Substitutions in a minibinder directed at a TilS substrate-binding domain-containing protein

The target is a TilS substrate-binding domain-containing protein from Micrococcales incertae sedis.

Target sequence (possibly one domain of the protein): MLDVGALADAPRALRTRALRSAATRAGSVPGALSAAHAEALDALVTRWHGQGPVHLPGPVLGSRECGRLVLRAVGAARTPSPGSDPAPHP

Starting binder sequence: SKERLLRRGARELIERAQRKAKSPEHRERIARSVERTIDEDPEFREGMLASVERIAATDDPERKERIKALLVRVILAQQ

Computed backbone of the complex, before any changes:
């Protein structure tokens, strides 16, 4: 997990390195991470407006959760939606 | 000078990253890698300088530590 505030404070060149490293540590294939993948991850930090997870080769998902950037291998045990609303709905 | 600020700031961050090193050889690789990248990658050099300046300009100790922790993570990722 990466702190979004620290990522936002970092210059782009260093932020990009941190994001690529986090993806690789989570299981992404380093040679398959494109500039478009890095740009999509960066948008979770610099242009956040509630967008869904970024799909990375590996497969790995990058998401923003409560001020943290989280990178996870697909099929991780964690539940994506831990009960966001007690009201009856789908 | 900016060069002196960069070198001092980078050395302090290298020393912080070296606390996580697993061997003397790993410690040497951390230092050599950062120094090489500063010499060879202008965007990394400028980013490191800006980060060192931001750390010096920040009054909030928690924010300083968060910036430093991110930079250490970047340094270790170059291994």
């Amino acid at each position: 997990m990466l702190d979004v505030g620290a990522l936002a404070d970092a210059p782009r060149a260093l932020r990009t390195r941190a994001l690529r490293s986090a993806a690789t540590r989570a299981g992404s294939v380093p040679g398959a991470l494109s500039a478009a993948h890095a740009e999509a991850l960066d948008a979770l930090v610099t242009r956040w407006h509630g967008q869904g997870p970024v799909h990375l080769p590996g497969p790995v998902l990058g998401s923003r959760e409560c001020g943290r950037l989280v990178l996870r291998a697909v099929g991780a045990a964690r539940t994506p939606s831990p009960g966001s609303d007690p009201a009856p709905h789908p | 000078s900016k060069e002196r600020l960069l070198r001092r700031g980078a050395r302090e961050l290298i020393e912080r990253a070296q606390r996580k090193a697993k061997s003397p050889e790993h410690r040497e690789r951390i230092a050599r890698s950062v120094e090489r990248t500063i010499d060879e990658d202008p965007e990394f050099r400028e980013g490191m300088l800006a980060s060192v300046e931001r750390i010096a300009a920040t009054d909030d100790p928690e924010r300083k530590e968060r910036i430093k922790a991110l930079l250490v993570r970047v340094i270790l990722a170059q291994q």

All structures and binding effects described here are predicted by computation, and none is measured experimentally.

1. The first candidate carries R73→K, in binder helix 4, and computed binding is essentially unchanged. The arginine rests against target L2 and lies near the like-charged target R25. Lysine instead makes a hydrogen bond to the backbone of target M1. Both side chains are long and positive, and either seems able to engage the target's N-terminus. The starting design remains the parent sequence, the best so far and the one on which the next candidate is built.

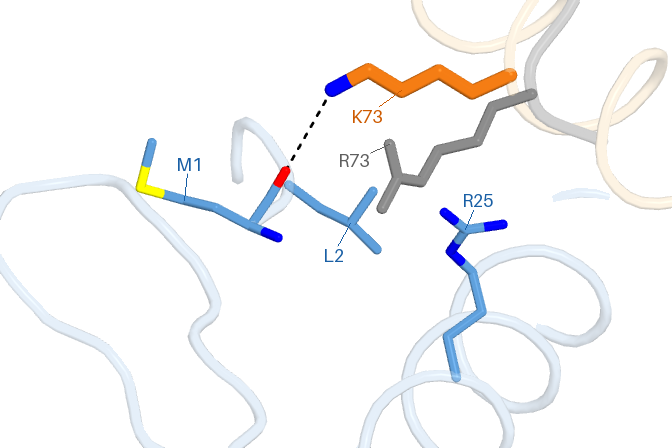
R73→K beside target M1, L2 and R25, with the old side chain in gray, the new one in orange and target residues in blue. Throughout, dashed lines are the polar contacts of just the one model drawn; the text goes by what most predictions agree on, which may be fewer bonds.

2. With S33→A, in binder helix 2, the candidate ranks better. Neither the serine nor the alanine keeps up any contact with the target, so the interface does not explain the gain. Alanine favors helix formation more than serine does and may steady the binder's own fold. The substitution is carried into the parent sequence.

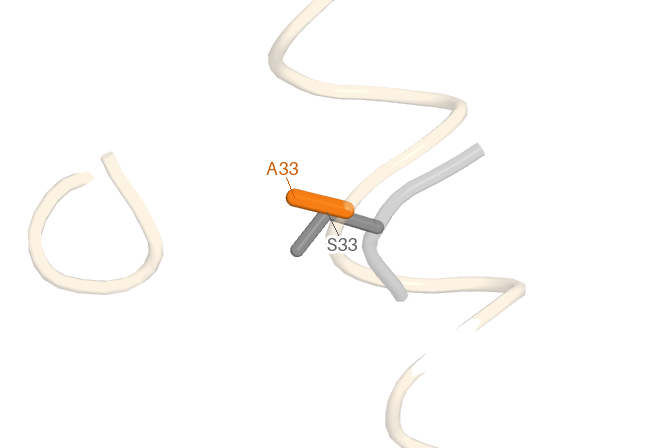
S33→A, with no target residue near enough to be drawn.

3. R73→E sends computed binding sharply down. Reversing the charge might seem to suit the nearby target R25, but the glutamate only grazes that residue and gives up the arginine's contact with target L2. Since lysine is tolerated, reaching the target's N-terminus with a long, positive side chain appears to matter more than relieving repulsion from R25. R73 is retained.

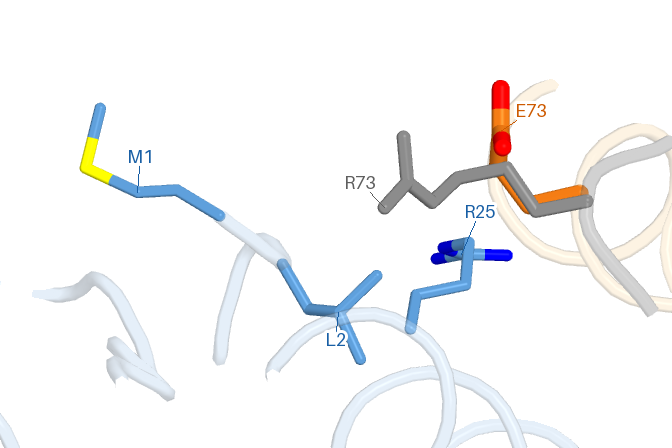
R73→E with target M1, L2 and R25.

4. The candidate bearing V74→M, in binder helix 4, ranks much worse. Valine sits against L14, R17 and A18 on a target helix, whereas the methionine variant cannot be placed on the target with confidence. A compact, branched side chain probably fits this spot where a longer one would hold the helices apart, although no reliable structure shows this. The valine stays.

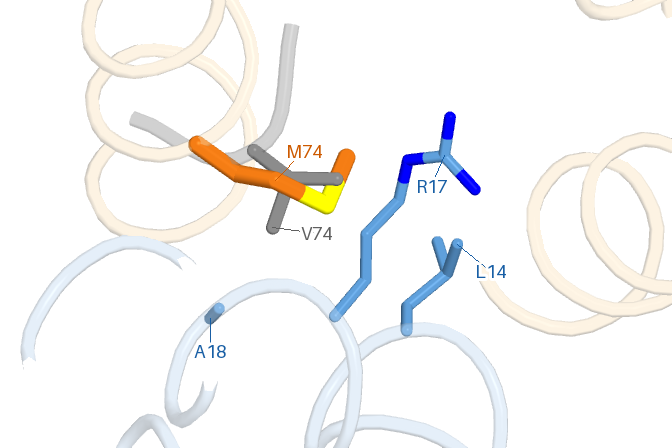
V74→M with target L14, R17 and A18.

5. T37→S in binder helix 2 and K64→A in helix 4 are made together, and computed binding falls steeply. The threonine's faint contact with target R17 disappears with serine, while position 64 has no lasting target contact in either form. Elsewhere, binder R54 still lies against target D9 but no longer forms a salt bridge with it. These modest changes do not clearly account for so large a drop, and neither substitution can be singled out. Both are discarded.

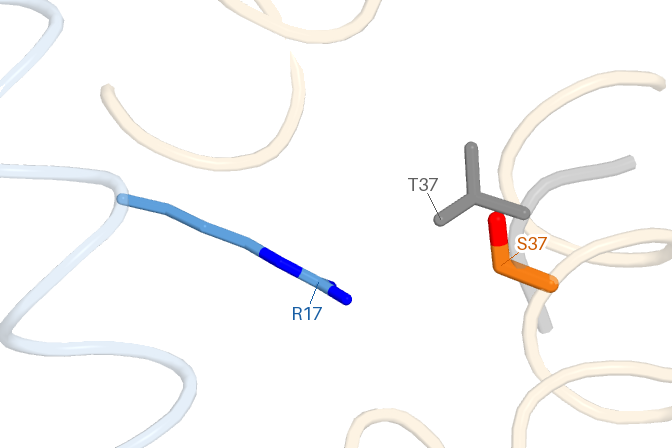
T37→S with target R17.

6. Computed binding goes down substantially with R66→H, in binder helix 4. The arginine forms a salt bridge with target D3; histidine, shorter and mostly uncharged at neutral pH, merely brushes target A6. Farther along the helix, binder V74 loses its contact with target L14, and binder Q78 its hydrogen bond to target R17. The salt bridge may therefore help to seat the whole helix. The parent sequence keeps R66.

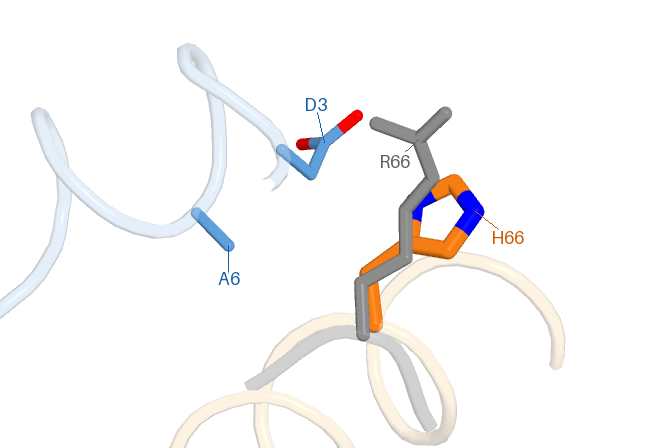
R66→H with target D3 and A6.

7. R63→D, near the start of binder helix 4, ranks far below the parent sequence. The arginine makes a salt bridge with target D9, and with aspartate in its place the prediction settles on no dependable binding arrangement. The likely cause is the loss of a long, positive partner for D9, perhaps compounded by bringing two negative charges together. The substitution is dropped.

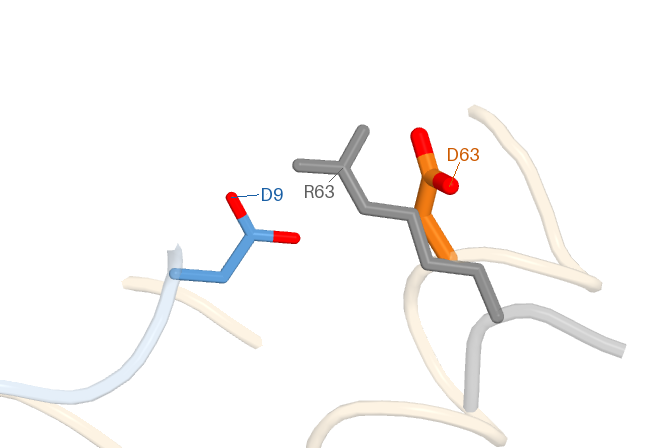
R63→D with target D9.

8. For E43→L, in binder helix 3, the result is a large decrease in computed binding. Glutamate and leucine each make only glancing contact with target A13, so the contacts leave the result unexplained. One possibility is that glutamate, which is often favorable in the first turn of a helix, supports the binder's local structure in a way leucine cannot. E43 is kept.

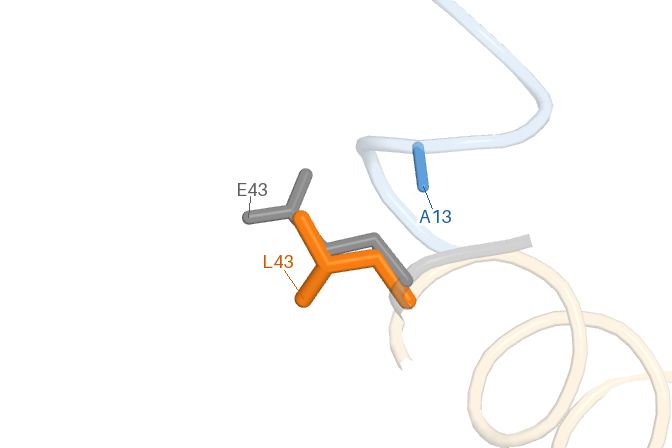
E43→L with target A13.

9. Substituting L70→M in binder helix 4 gives a candidate that ranks much worse. Leucine nestles against target A6 and L7, but the modelled complex with methionine is too uncertain for contacts to be assigned. Both residues are hydrophobic and similar in volume, which suggests that this patch needs the branched shape of leucine as well as its nonpolar character. The parent sequence is unchanged.

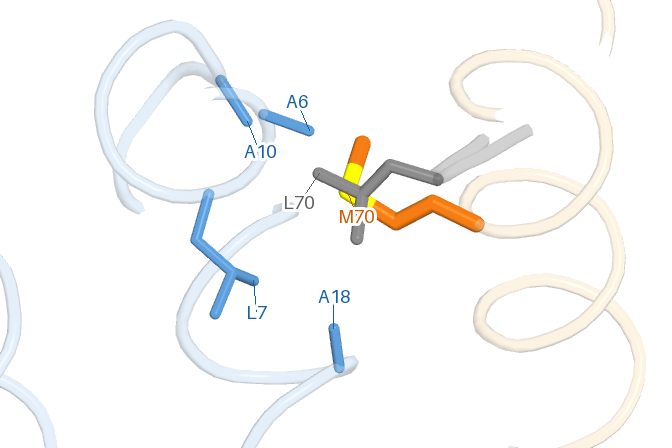
L70→M with target A6, L7, A10 and A18.

10. The next candidate combines R63→K and L71→G, both in binder helix 4, and computed binding drops heavily. Lysine touches target D9 without forming the arginine's salt bridge, and position 71 stays at the fringe of target L14. The surrounding contacts rearrange: binder R66 gains a salt bridge to D9 as binder R54 loses its own, binder A50 meets target P11, binder R73 hydrogen-bonds to the backbone of target M1, and the bond from binder Q78 to target R17 is lost. Poorer pairing at position 63 could be responsible, as could a helix loosened by glycine, but the two cannot be separated. Neither substitution is kept.

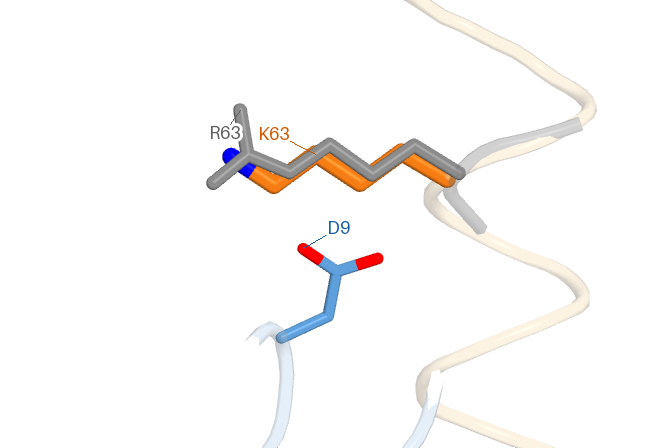
R63→K with target D9, shown with the old binder superimposed on the new pose.

11. R66→W also brings computed binding down by a wide margin. The salt bridge to target D3 is no longer possible, and no trustworthy placement of the binder emerges. Histidine and tryptophan differ considerably in size, yet both lack arginine's flexible reach and dependable positive charge, which is the simplest explanation for their shared outcome. The arginine is again retained.

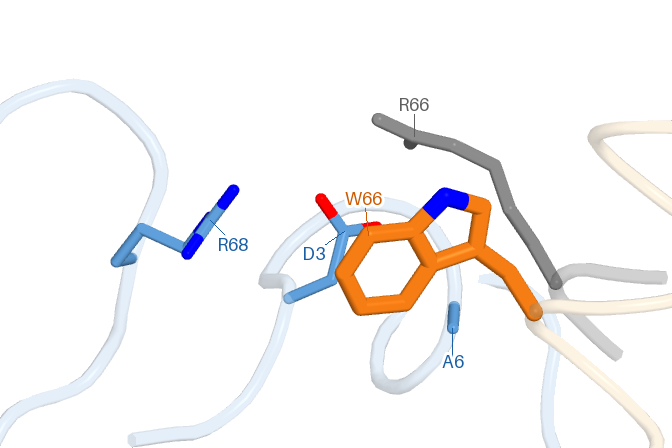
R66→W with target D3, A6 and R68.

12. With R73→N the candidate ranks worse, though by less than with glutamate. Asparagine removes the like charge near target R25 but only skims target L2, against which the arginine rests. Taken together, the variants at this position suggest that a long, positive side chain serves best, a short neutral one less well, and a negative one least well. R73 remains in the parent sequence.

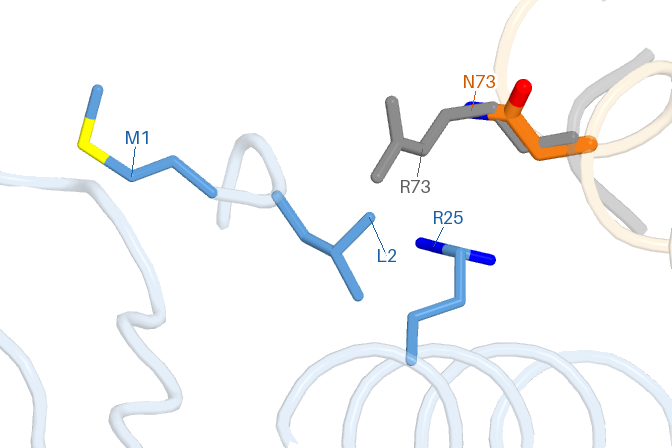
R73→N with target M1, L2 and R25.

13. R54→L, in binder helix 3, makes computed binding go up. The arginine's salt bridge with target D9 gives way to simple packing of leucine against the same residue. Because binder R63 already pairs with D9, a second positive partner may be unnecessary, and leucine could cover the site while easing the crowding of like charges. This candidate becomes the parent sequence, now carrying A33 and L54.

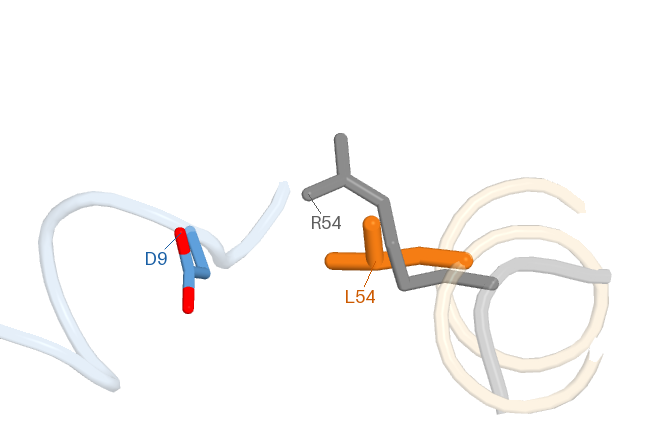
R54→L with target D9.

14. The candidate with G47→W, in binder helix 3, ranks far worse. Glycine lies just within reach of target P11 and L14, and the tryptophan variant yields no convincing complex. The binder helix probably passes so close to the target here that there is no room for a bulky ring. Light contact at a glycine need not mean that a cavity is waiting to be filled. G47 is preserved.

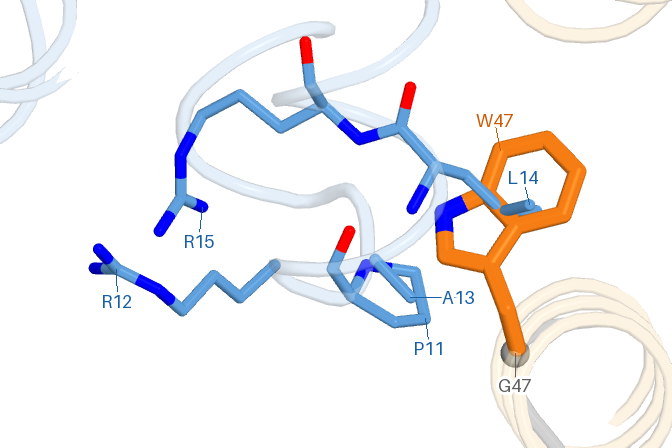
G47→W with target P11, R12, A13, L14 and R15, shown with the variant superimposed on the earlier design's pose.

15. Introduced together, A50→L in binder helix 3 and L76→H in helix 4 raise computed binding. Position 50 lies against target P11 both before and after, and leucine offers the proline ring more nonpolar surface than alanine does. Position 76 makes no persistent target contact as either residue. Improved packing at P11 is a plausible explanation, but neither substitution is tested alone, so the gain belongs to the pair. Both enter the parent sequence.

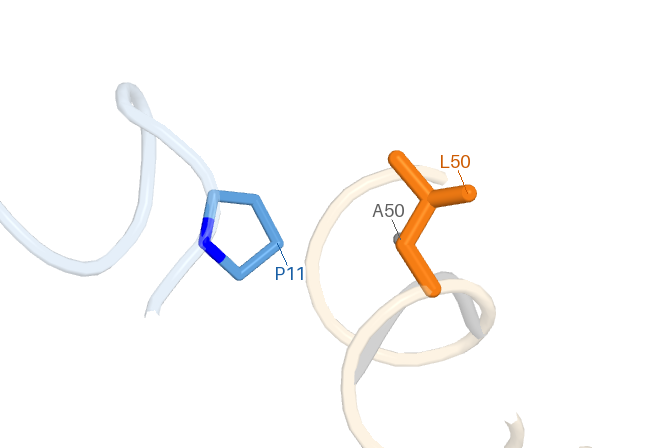
A50→L with target P11.

16. I67→L, in binder helix 4, ranks better than the parent sequence. Isoleucine contacts target D9, and leucine maintains that contact while extending to target A10. The two are isomers, but leucine branches farther from the backbone, which seems to suit this target loop and is also generally more favorable in a helix. The substitution is carried forward.

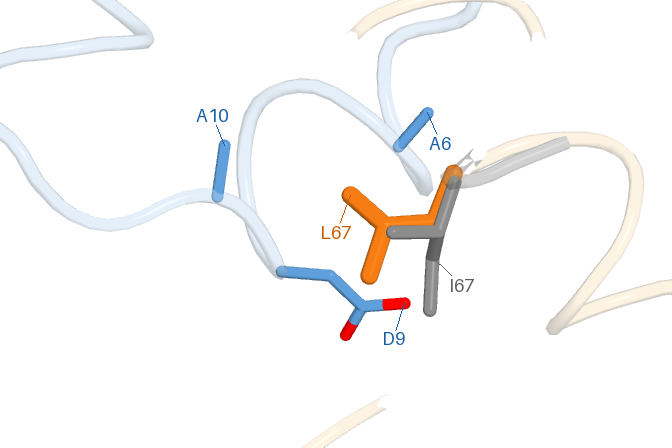
I67→L with target A6, D9 and A10, shown with the old binder superimposed on the new pose.

17. R63→Q produces a steep fall in computed binding. The salt bridge to target D9 is lost, and the neutral glutamine finds no stable target contact. Binder L67 also comes away from D9, and binder V74 from target R17. As with aspartate, and with lysine in its paired candidate, a missing salt bridge from position 63 accompanies a much worse rank. It may matter all the more with R54 already replaced. The parent sequence retains R63.

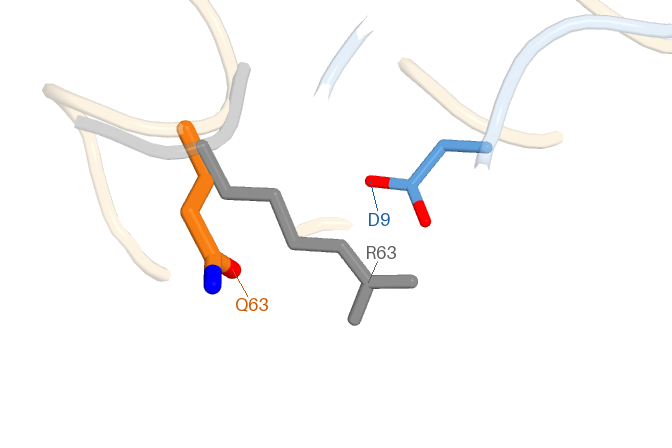
R63→Q with target D9.

The best design overall is candidate 16, which carries S33→A, A50→L, R54→L, I67→L and L76→H. It ranks far better than the starting design, and its interface is predicted with confidence.

Final binder sequence: SKERLLRRGARELIERAQRKAKSPEHRERIARAVERTIDEDPEFREGMLLSVELIAATDDPERKERLKALLVRVIHAQQ

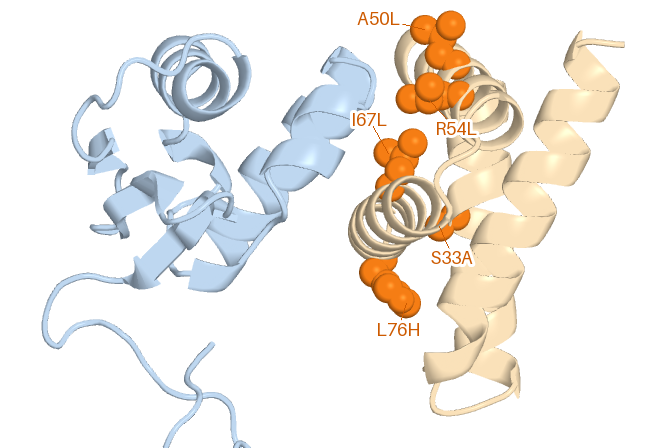
The whole final complex, with the target in pale blue, the binder in pale orange and the side chains that differ from the start as orange spheres.

Against this target, the predictions favor a closely fitted nonpolar face on binder helices 3 and 4, bordered by salt bridges. Arginine is preferred at binder positions 63 and 66, pairing with target D9 and D3. A long, positive side chain, either arginine or lysine, suits position 73 beside the target's N-terminus. Binder D41 forms a salt bridge and binder Q78 a hydrogen bond with target R17, while binder F44 lies against target L14 and R17; these three persist in the final design but are never varied.

For the nonpolar face, the predictions favor branched side chains: binder L70 against target A6 and L7, V74 against target L14, R17 and A18, L67 against target D9 and A10, and L54 against D9. Binder L50 against target P11 is also favored, though only as tested alongside H76. Away from the interface, alanine is preferred to serine at position 33.

The predictions argue against replacing binder R63 or R66, placing a short neutral or acidic residue at 73, using methionine at 70 or 74, and putting a bulky ring in place of G47. They also disfavor E43→L and the pairs T37→S with K64→A and R63→K with L71→G, so a position with little target contact cannot be assumed free to change.